# Redesigning an antibody against a MerR family regulator

The target was a MerR family transcriptional regulator from Lactobacillaceae, or possibly one domain of it. The binder was an antibody Fv.

Target sequence: MKRIKAIAAELNISADTIRYYEKIGALPAIPRDKNGIRYFDQQTIQWIIFVKNLKDAGVALSAIAEYVELAEDGDNTIPDRKNILINQRAKTVAKIKSLQKTLDVIDKKIENYDLISRDLR

Starting heavy and light chains: VH: EVQLVESGGGLVQPKGSLKLSCAASGFTFSDKDMNWVRQAPGKGLEWVARIENKRDNYATYYADSVKDRFTISRDDSQSMLYLQMNNLKTEDTAMYYCVRAGRSGKYGILGGLLAYWGQGTLVTVSA VL: DIQMTQSTSSLSASLGDRVTISCRASQDISNNLNWYQQKPDGTVKVLIYYADNLRSGVPSRFSGSGSGTDYSLTISNLEQEDIATYFCQQYKELPFTFGGGTKLEIK

Folding the sequences together gives this model.
Amino acid sequence: MKRIKAIAAELNISADTIRYYEKIGALPAIPRDKNGIRYFDQQTIQWIIFVKNLKDAGVALSAIAEYVELAEDGDNTIPDRKNILINQRAKTVAKIKSLQKTLDVIDKKIENYDLISRDLR
Amino acid sequence: EVQLVESGGGLVQPKGSLKLSCAASGFTFSDKDMNWVRQAPGKGLEWVARIENKRDNYATYYADSVKDRFTISRDDSQSMLYLQMNNLKTEDTAMYYCVRAGRSGKYGILGGLLAYWGQGTLVTVSA
Amino acid sequence: DIQMTQSTSSLSASLGDRVTISCRASQDISNNLNWYQQKPDGTVKVLIYYADNLRSGVPSRFSGSGSGTDYSLTISNLEQEDIATYFCQQYKELPFTFGGGTKLEIK
Repeated sequence: MKRIKAIAAELNISADTIRYYEKIGALPAIPRDKNGIRYFDQQTIQWIIFVKNLKDAGVALSAIAEYVELAEDGDNTIPDRKNILINQRAKTVAKIKSLQKTLDVIDKKIENYDLISRDLR
Repeated sequence: EVQLVESGGGLVQPKGSLKLSCAASGFTFSDKDMNWVRQAPGKGLEWVARIENKRDNYATYYADSVKDRFTISRDDSQSMLYLQMNNLKTEDTAMYYCVRAGRSGKYGILGGLLAYWGQGTLVTVSA
Repeated sequence: DIQMTQSTSSLSASLGDRVTISCRASQDISNNLNWYQQKPDGTVKVLIYYADNLRSGVPSRFSGSGSGTDYSLTISNLEQEDIATYFCQQYKELPFTFGGGTKLEIK
């Protein structure tokens, strides 16, 4: 079993971030051996990858923590977990739309300056 | 589904003792921090005590108003939470709620959240 | 101890209204603030955690805001089932403490 430093390097995430995510509940509790040292089985690695991907995509740590809580409560929470992801999808769609509007404003400004420059010639 | 069912409330005289129980189901009890919260008749909510999960070594915390008189404990094998109340006072009269905390430690994102509440059990302390 | 104050103990509003409930902490609590709903039958559930995060399963007409010492719960488009008492709670430090509650009635 690999230790936290090896896993952090492999997944391109700091060991401190993994410890922090576990502490605040954004990861399930990481198993420990008889000496109290964290070990990283395949399920734990998949959880870290999942959480990292959501965080990199801009998902709030609070939503991730709720998802982890529901996952630990068993399969009867699958509808609630799905609703968390649906809500995050809607927030992401709204952010994409807002960024597109900003890009349109910038494009218009650039176009206007192109027209002004041509007139001075 | 998460269920918390309190029992053991009743009428008791001042300086008496009472032990409350809470039967928990629908979740892995040993993974969760547990709390007692009380509400005096017609009054607001007051946090009473907290016991952390197995991974956090069952650390316990008490409100000053009950410290040294009340003892929170748990039996993870039976999914039971307890509150031993000694030297009871009339101001301890309240509805007592068993409350499951949100995930993580008390200062994490969900750790200070009082996430699931039972129906309560009434304790009346009267001479 | 950190004292939590809800200056309004009772509110009356009409269906469809927007209602705002205020909560003030005696010191900075750094958004370590939750909101709870207690129905008339005594049932308590969480609405908002960490100042502004909507708990899963809670209707989107509920929202939280604020920072530092001043926090608010807003209910838009008030419905009959929103008749309840609303409590804020800090978890910056132990003991966890609650506001005195704000009872919401629909006229």

The site was mostly helical, with the target's acidic Glu66, Glu69, Glu72 and Asp73 alongside its nonpolar Ile24, Leu61 and Ala65. Numbering runs sequentially along each chain, without an antibody numbering scheme. All structures and outcomes came from computer prediction, and none was measured.

## Step 1: heavy R100V + S104G, light Y49T + L54K

Heavy Arg100 formed salt bridges with target Glu69 and Asp73, and heavy Ser104 hydrogen-bonded to the backbone of target Ile24. Light Tyr49 bonded to target Ser62 and Glu66, while light Leu54 grazed the latter.

Predicted affinity decreased from the start, and no reliable pose emerged. Losing several polar contacts at once was a plausible cause.

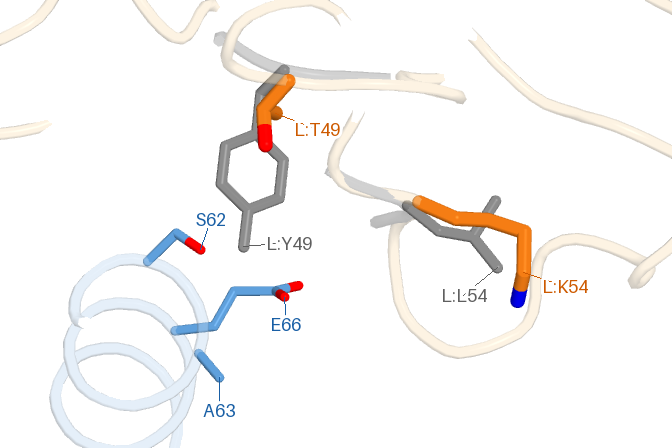
Light Y49T + L54K on the earlier pose near target Ser62 and Glu66, with old side chains gray, new ones orange and target residues blue. These views use one predicted model apiece and draw its polar contacts as dashes; the text follows the consensus of the predictions, so the two can differ.

## Step 2: heavy K32N + S104W + L110H, light Y49E

Heavy Lys32 paired with target Glu72 and Asp73, and heavy Leu110 rested against target Ala65, Glu66 and Glu69. Both were replaced along with the hydrogen-bonding heavy Ser104 and light Tyr49.

The variant was expected to be a weaker binder than the start. Its placement was uncertain, but removing a positive charge and adding a negative one probably suited the acidic site poorly.

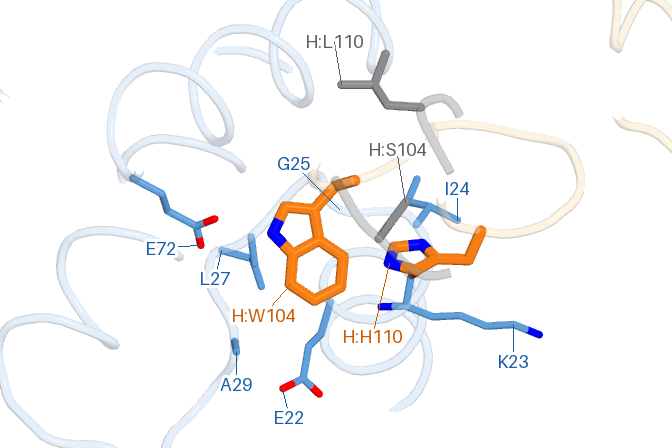
Heavy L110H + S104W laid onto the earlier pose, with target Lys23, Ile24, Gly25 and Glu72.

## Step 3: heavy K32D + R55L + R100N + L110V

These replacements removed the salt-bridging heavy Lys32 and Arg100, shortened heavy Leu110, and changed heavy Arg55, which only brushed target Ala29.

By the score, the result was inferior to the start. No dependable complex was modelled, though an aspartate facing target Glu72 and Asp73 could have turned attraction into repulsion.

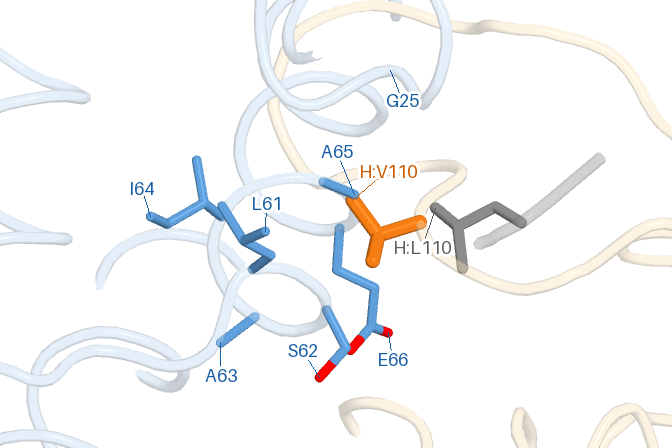
Heavy L110V on the earlier pose, with target Leu61, Ser62, Ala65 and Glu66.

## Step 4: heavy E52R + A101G, light K92R + F96Y

Heavy Ala101 grazed target Glu69. Heavy Glu52, light Lys92 and light Phe96 made no consistent contact with the target.

Predicted affinity fell below that of the start, and the pose became uncertain. The contacts did not explain the loss.

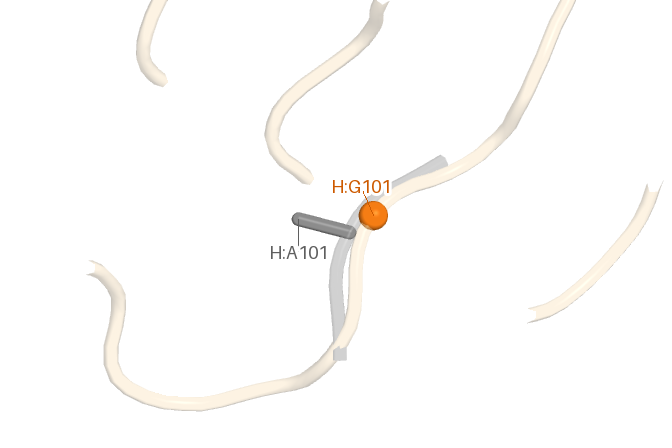
Heavy A101G, with no target residue near enough to draw.

## Step 5: heavy N57D + Y107G, light K92Y

Heavy Asn57, heavy Tyr107 and light Lys92 sat in three different binding loops, none with a regular partner on the target.

A weaker binder was predicted, so the start remained the best design so far. No trustworthy pose was found, and any effect may have been indirect, perhaps through loop shape.

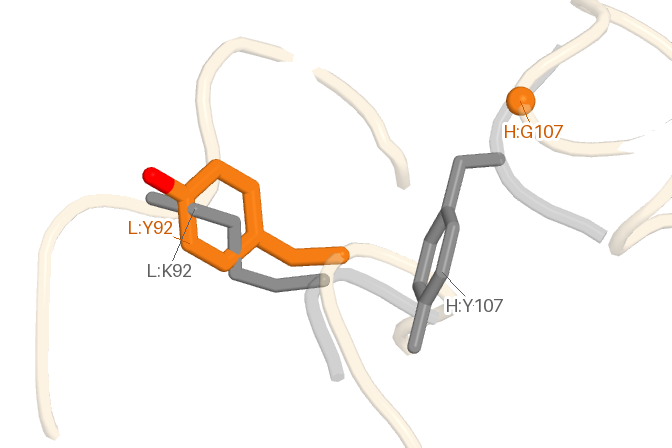
Heavy Y107G and light K92Y, with no target residue in drawing range.

## Step 6: heavy R103K, light Y50T + S56N

Heavy Arg103, in CDR-H3, formed a salt bridge with target Glu72 and hydrogen bonds to the target backbone at Gly25 and Leu27. Light Ser56, in CDR-L2, touched target Ile84 and bonded through its backbone to target Glu66. Light Tyr50 had no lasting contact.

Predicted affinity increased greatly, and all three replacements were carried forward. Heavy Lys103 gave up the bonds to target Gly25 and Leu27 but retained the salt bridge and packing. Light Asn56 kept serine's contacts and added a hydrogen bond to target Asn83, while light Thr50 remained unengaged. The amide's longer reach may have helped, but no replacement was tested alone.

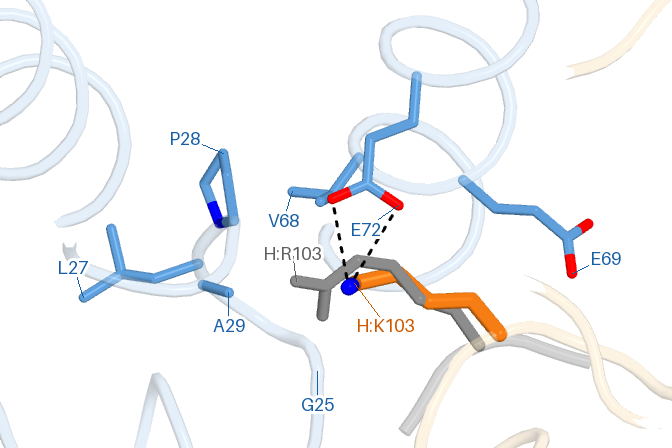
Heavy R103K among target Gly25, Leu27, Val68, Glu69 and Glu72.

## Step 7: heavy G26F + R100I, light N56G

Heavy Gly26 skimmed target Asp73, one of heavy Arg100's two acidic partners. Light Asn56 contacted target Glu66, Asn83 and Ile84.

This variant scored as far inferior to the step 6 design and could not be placed reliably. Isoleucine cannot form salt bridges and glycine has no side chain, so both chains probably lost contacts.

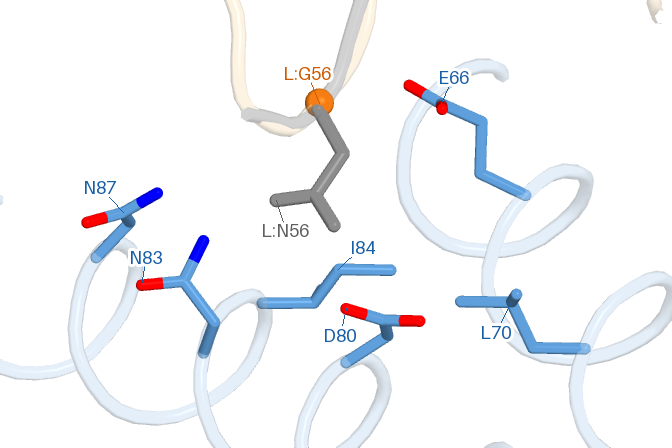
Light N56G on the earlier pose, near target Glu66, Asn83 and Ile84.

## Step 8: heavy E52R + K103R, light T50Y + N56S

Three reversions undid step 6, including heavy Lys103 at target Glu72 and light Asn56 at target Asn83. The noncontacting heavy Glu52 also became arginine.

Against the best design so far, predicted affinity decreased sharply, with no credible pose. Surrendering the earlier gain could account for this without any harm from heavy E52R.

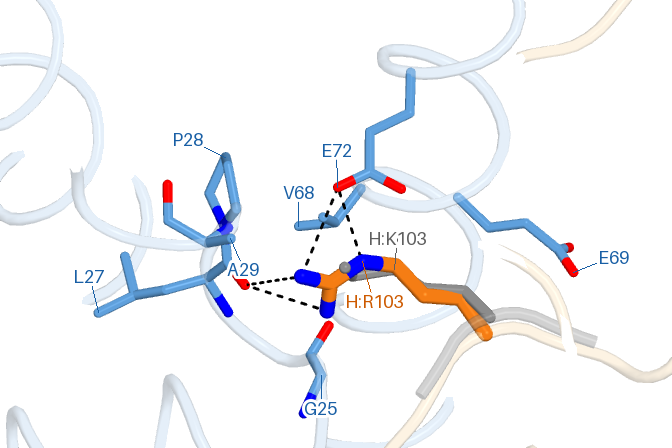
Heavy K103R beside target Gly25, Leu27, Glu69 and Glu72.

## Step 9: heavy R100K, light Y49R + R55H

Light Arg55 formed salt bridges with target Glu66 and Glu69, sharing the latter with heavy Arg100. Light Tyr49, in the framework, lay against target Ser62 and Glu66.

The model predicted a much weaker binder than the step 6 design and left its position unresolved. Histidine is shorter than arginine and mostly neutral, and positive charge elsewhere may not have made up for well-placed salt bridges.

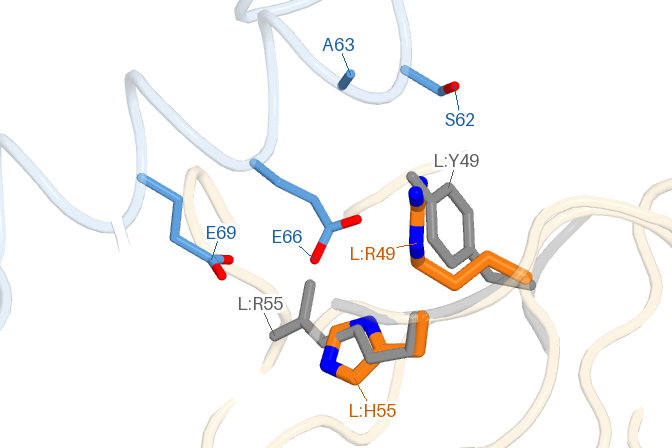
Light Y49R + R55H on the earlier pose, with target Ser62, Glu66 and Glu69.

## Step 10: heavy F27L + G108S + Y116E, light N56R

The heavy residues made only glancing contacts: Phe27 with target Asp73, Gly108 with target Lys23 and Ile24, and Tyr116 with target Glu69, Leu70 and Asp73. Light Asn56 bonded to target Asn83.

Predicted affinity dropped far below that of the best design so far. Without a reliable pose, repulsion between heavy Glu116 and the target's acids was only one possibility.

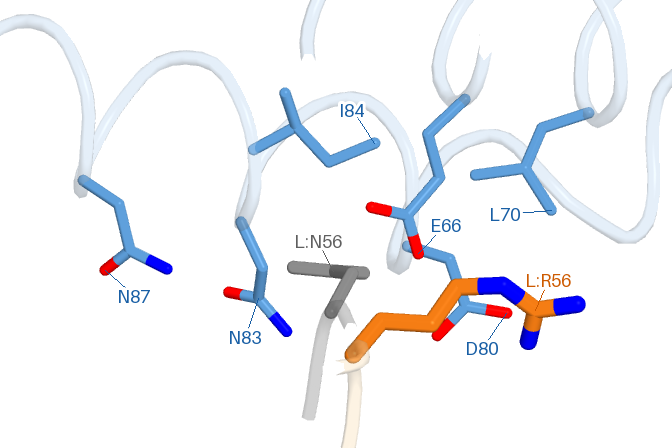
Light N56R near target Glu66, Asp80, Asn83 and Ile84.

## Step 11: heavy R100F + S104I, light N53T + R55G

Heavy Arg100 and light Arg55 together engaged target Glu66, Glu69 and Asp73. Light Asn53 hydrogen-bonded to target Ser62, and heavy Ser104 now only brushed target Ile24 and Gly25.

The combination was far inferior by the score to the step 6 design. Its pose was uncertain, but taking two arginines from the acidic patch was a likely reason.

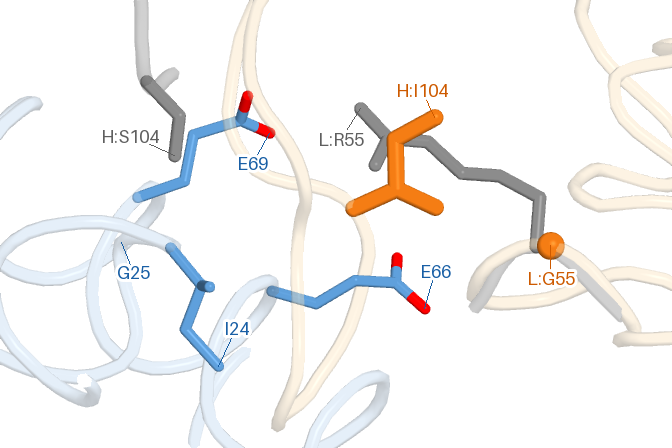
Light R55G and heavy S104I on the earlier pose, with target Ile24, Gly25, Glu66 and Glu69.

## Step 12: heavy R100N + L110I, light L54V + N56Y

Heavy Arg100 and Leu110 both contacted target Glu69. Light Asn56 bonded to target Glu66 and Asn83, while light Leu54 scarcely reached target Glu66.

Much weaker binding was expected than for the best design so far, and no convincing complex formed. The lost charge and amide may have mattered more than the conservative leucine replacements.

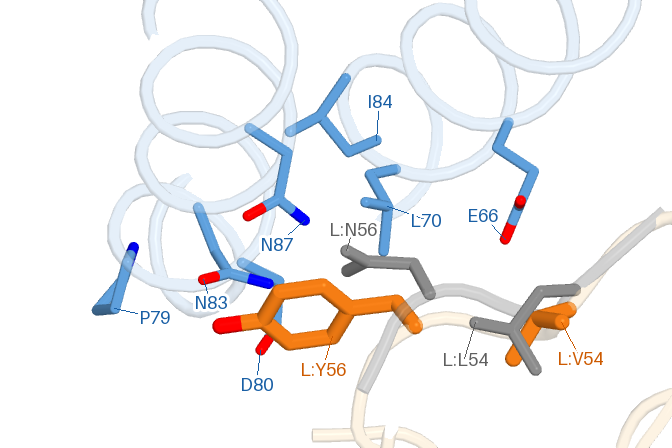
Light N56Y + L54V on the earlier pose, near target Glu66, Asp80, Asn83 and Ile84.

## Step 13: heavy I109Y + L110W + Y116K, light R55H

Heavy Ile109 nestled among target Ile24, Leu61, Ser62 and Ala65, sharing a backbone hydrogen bond with the first. Heavy Leu110, light Arg55 and, faintly, heavy Tyr116 all met target Glu69.

Predicted affinity decreased steeply from the step 6 design. Crowding by the aromatic rings or the loss of salt bridges could have been responsible, though no firm pose showed which.

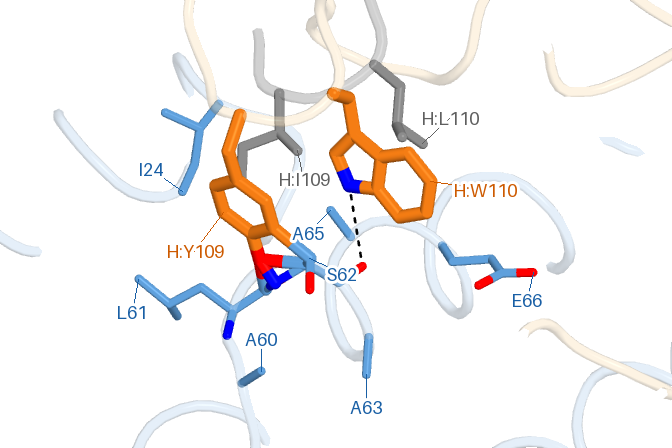
Heavy I109Y + L110W with target Ile24, Leu61, Ser62, Ala65 and Glu66.

## Step 14: heavy L110K + Y116R, light N56H

Heavy Leu110 and Tyr116, both near target Glu69, became basic residues. Histidine replaced light Asn56, the partner of target Asn83.

The variant was inferior by the score to the best design so far. In a shifted pose, heavy Lys110 merely grazed target Lys23 and heavy Arg116 target Asp73, suggesting that the added charges found no useful partners. Light His56 contacted target Glu66, Leu70 and Asp80 but lacked the bond to target Asn83.

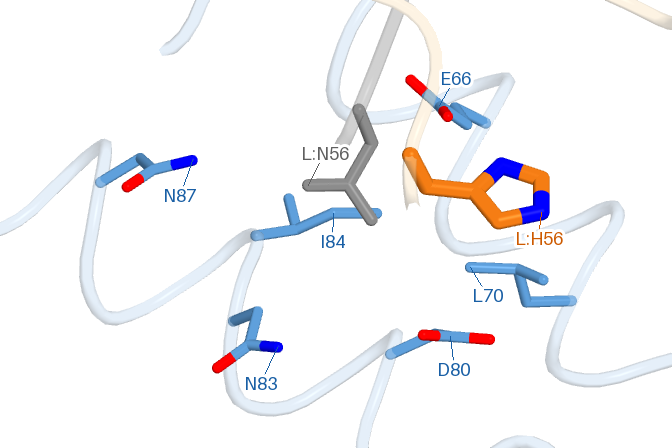
Light N56H among target Glu66, Leu70, Asp80 and Asn83.

## Step 15: heavy K103R + Y107G + G108P, light F96Y

Heavy Lys103 lay against target Gly25, Val68, Glu69 and Glu72. Heavy Tyr107 now rested on target Lys23, heavy Gly108 skimmed target Lys23 and Ile24, and light Phe96 had no regular contact.

Predicted affinity decreased, so the step 6 design stayed. Heavy Pro108 met target Ile24, but heavy Gly107 lost tyrosine's packing. Heavy Arg103 kept the salt bridge while losing target Val68 and Glu69. CDR-H3 may have fitted less closely overall.

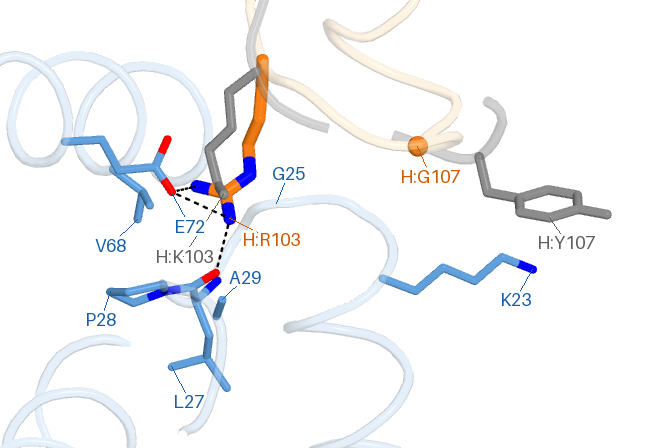
Heavy K103R + Y107G with target Lys23, Gly25, Leu27 and Glu72.

## Step 16: heavy E52R + L110Q, light Y49N + Y91D

Heavy Leu110 sat against target Ala65, Glu66 and Glu69, and light Tyr49 bonded to target Ser62 and Glu66. Heavy Glu52 and light Tyr91 had no consistent target contacts.

This variant was expected to be a stronger binder than the step 6 design, and all four replacements were kept. The pose shifted: heavy Gln110 settled against target Lys23 and Ile24, light Asn49 only brushed target Ser62, and heavy Arg52 and light Asp91 stayed unengaged.

Heavy Gly105 took over from heavy Ile109 in bonding to the backbone of target Ile24, and heavy Lys32 switched from target Asp73 to Glu72. The gain may have reflected this rearrangement and could not be assigned to one replacement.

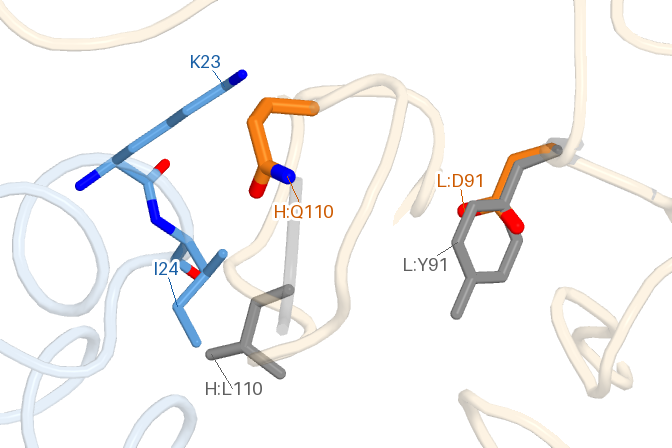
Heavy L110Q and light Y91D with target Lys23 and Ile24, the old binder laid onto the new pose.

## What the predictions favored

The step 16 design was best overall and far superior to the start by the score, with a moderately confident modelled interface. It carried heavy E52R + R103K + L110Q and light Y49N + Y50T + S56N + Y91D.

Final sequences: VH: EVQLVESGGGLVQPKGSLKLSCAASGFTFSDKDMNWVRQAPGKGLEWVARIRNKRDNYATYYADSVKDRFTISRDDSQSMLYLQMNNLKTEDTAMYYCVRAGKSGKYGIQGGLLAYWGQGTLVTVSA VL: DIQMTQSTSSLSASLGDRVTISCRASQDISNNLNWYQQKPDGTVKVLINTADNLRNGVPSRFSGSGSGTDYSLTISNLEQEDIATYFCQQDKELPFTFGGGTKLEIK

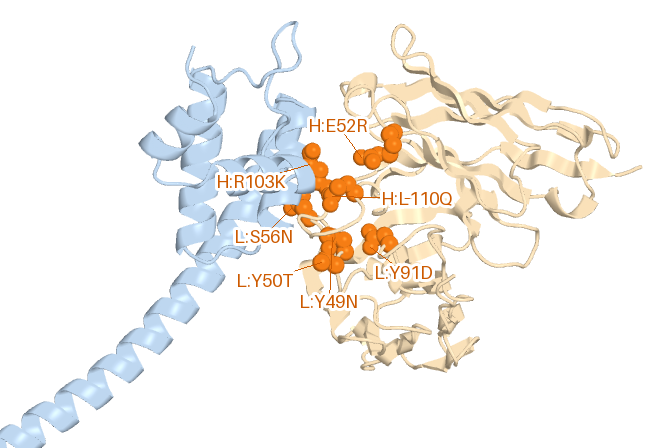
The final complex, with the target pale blue, the binder pale orange and side chains that differ from the start as orange spheres.

The predictions favored well-placed basic side chains facing the target's acids: heavy Arg100 at Glu69 and Asp73, light Arg55 at Glu66 and Glu69, and heavy Lys32 and Lys103 at Glu72.

Around these, they favored neutral amides and tyrosines. Light Asn56 ended up bonded to target Glu66 and Asp80, and light Asn53 to target Glu66. Heavy Gln110 lay against target Lys23 and Ile24, heavy Tyr107 against target Tyr20, and heavy Tyr116 bonded to target Glu69.

Because replacements always came in groups, the cautions remain inferences. The predictions argued against replacing heavy Arg100, heavy Lys32, light Arg55 or light Asn56, against putting acids beside the acidic patch, and against bulky aromatics at heavy positions 109 and 110.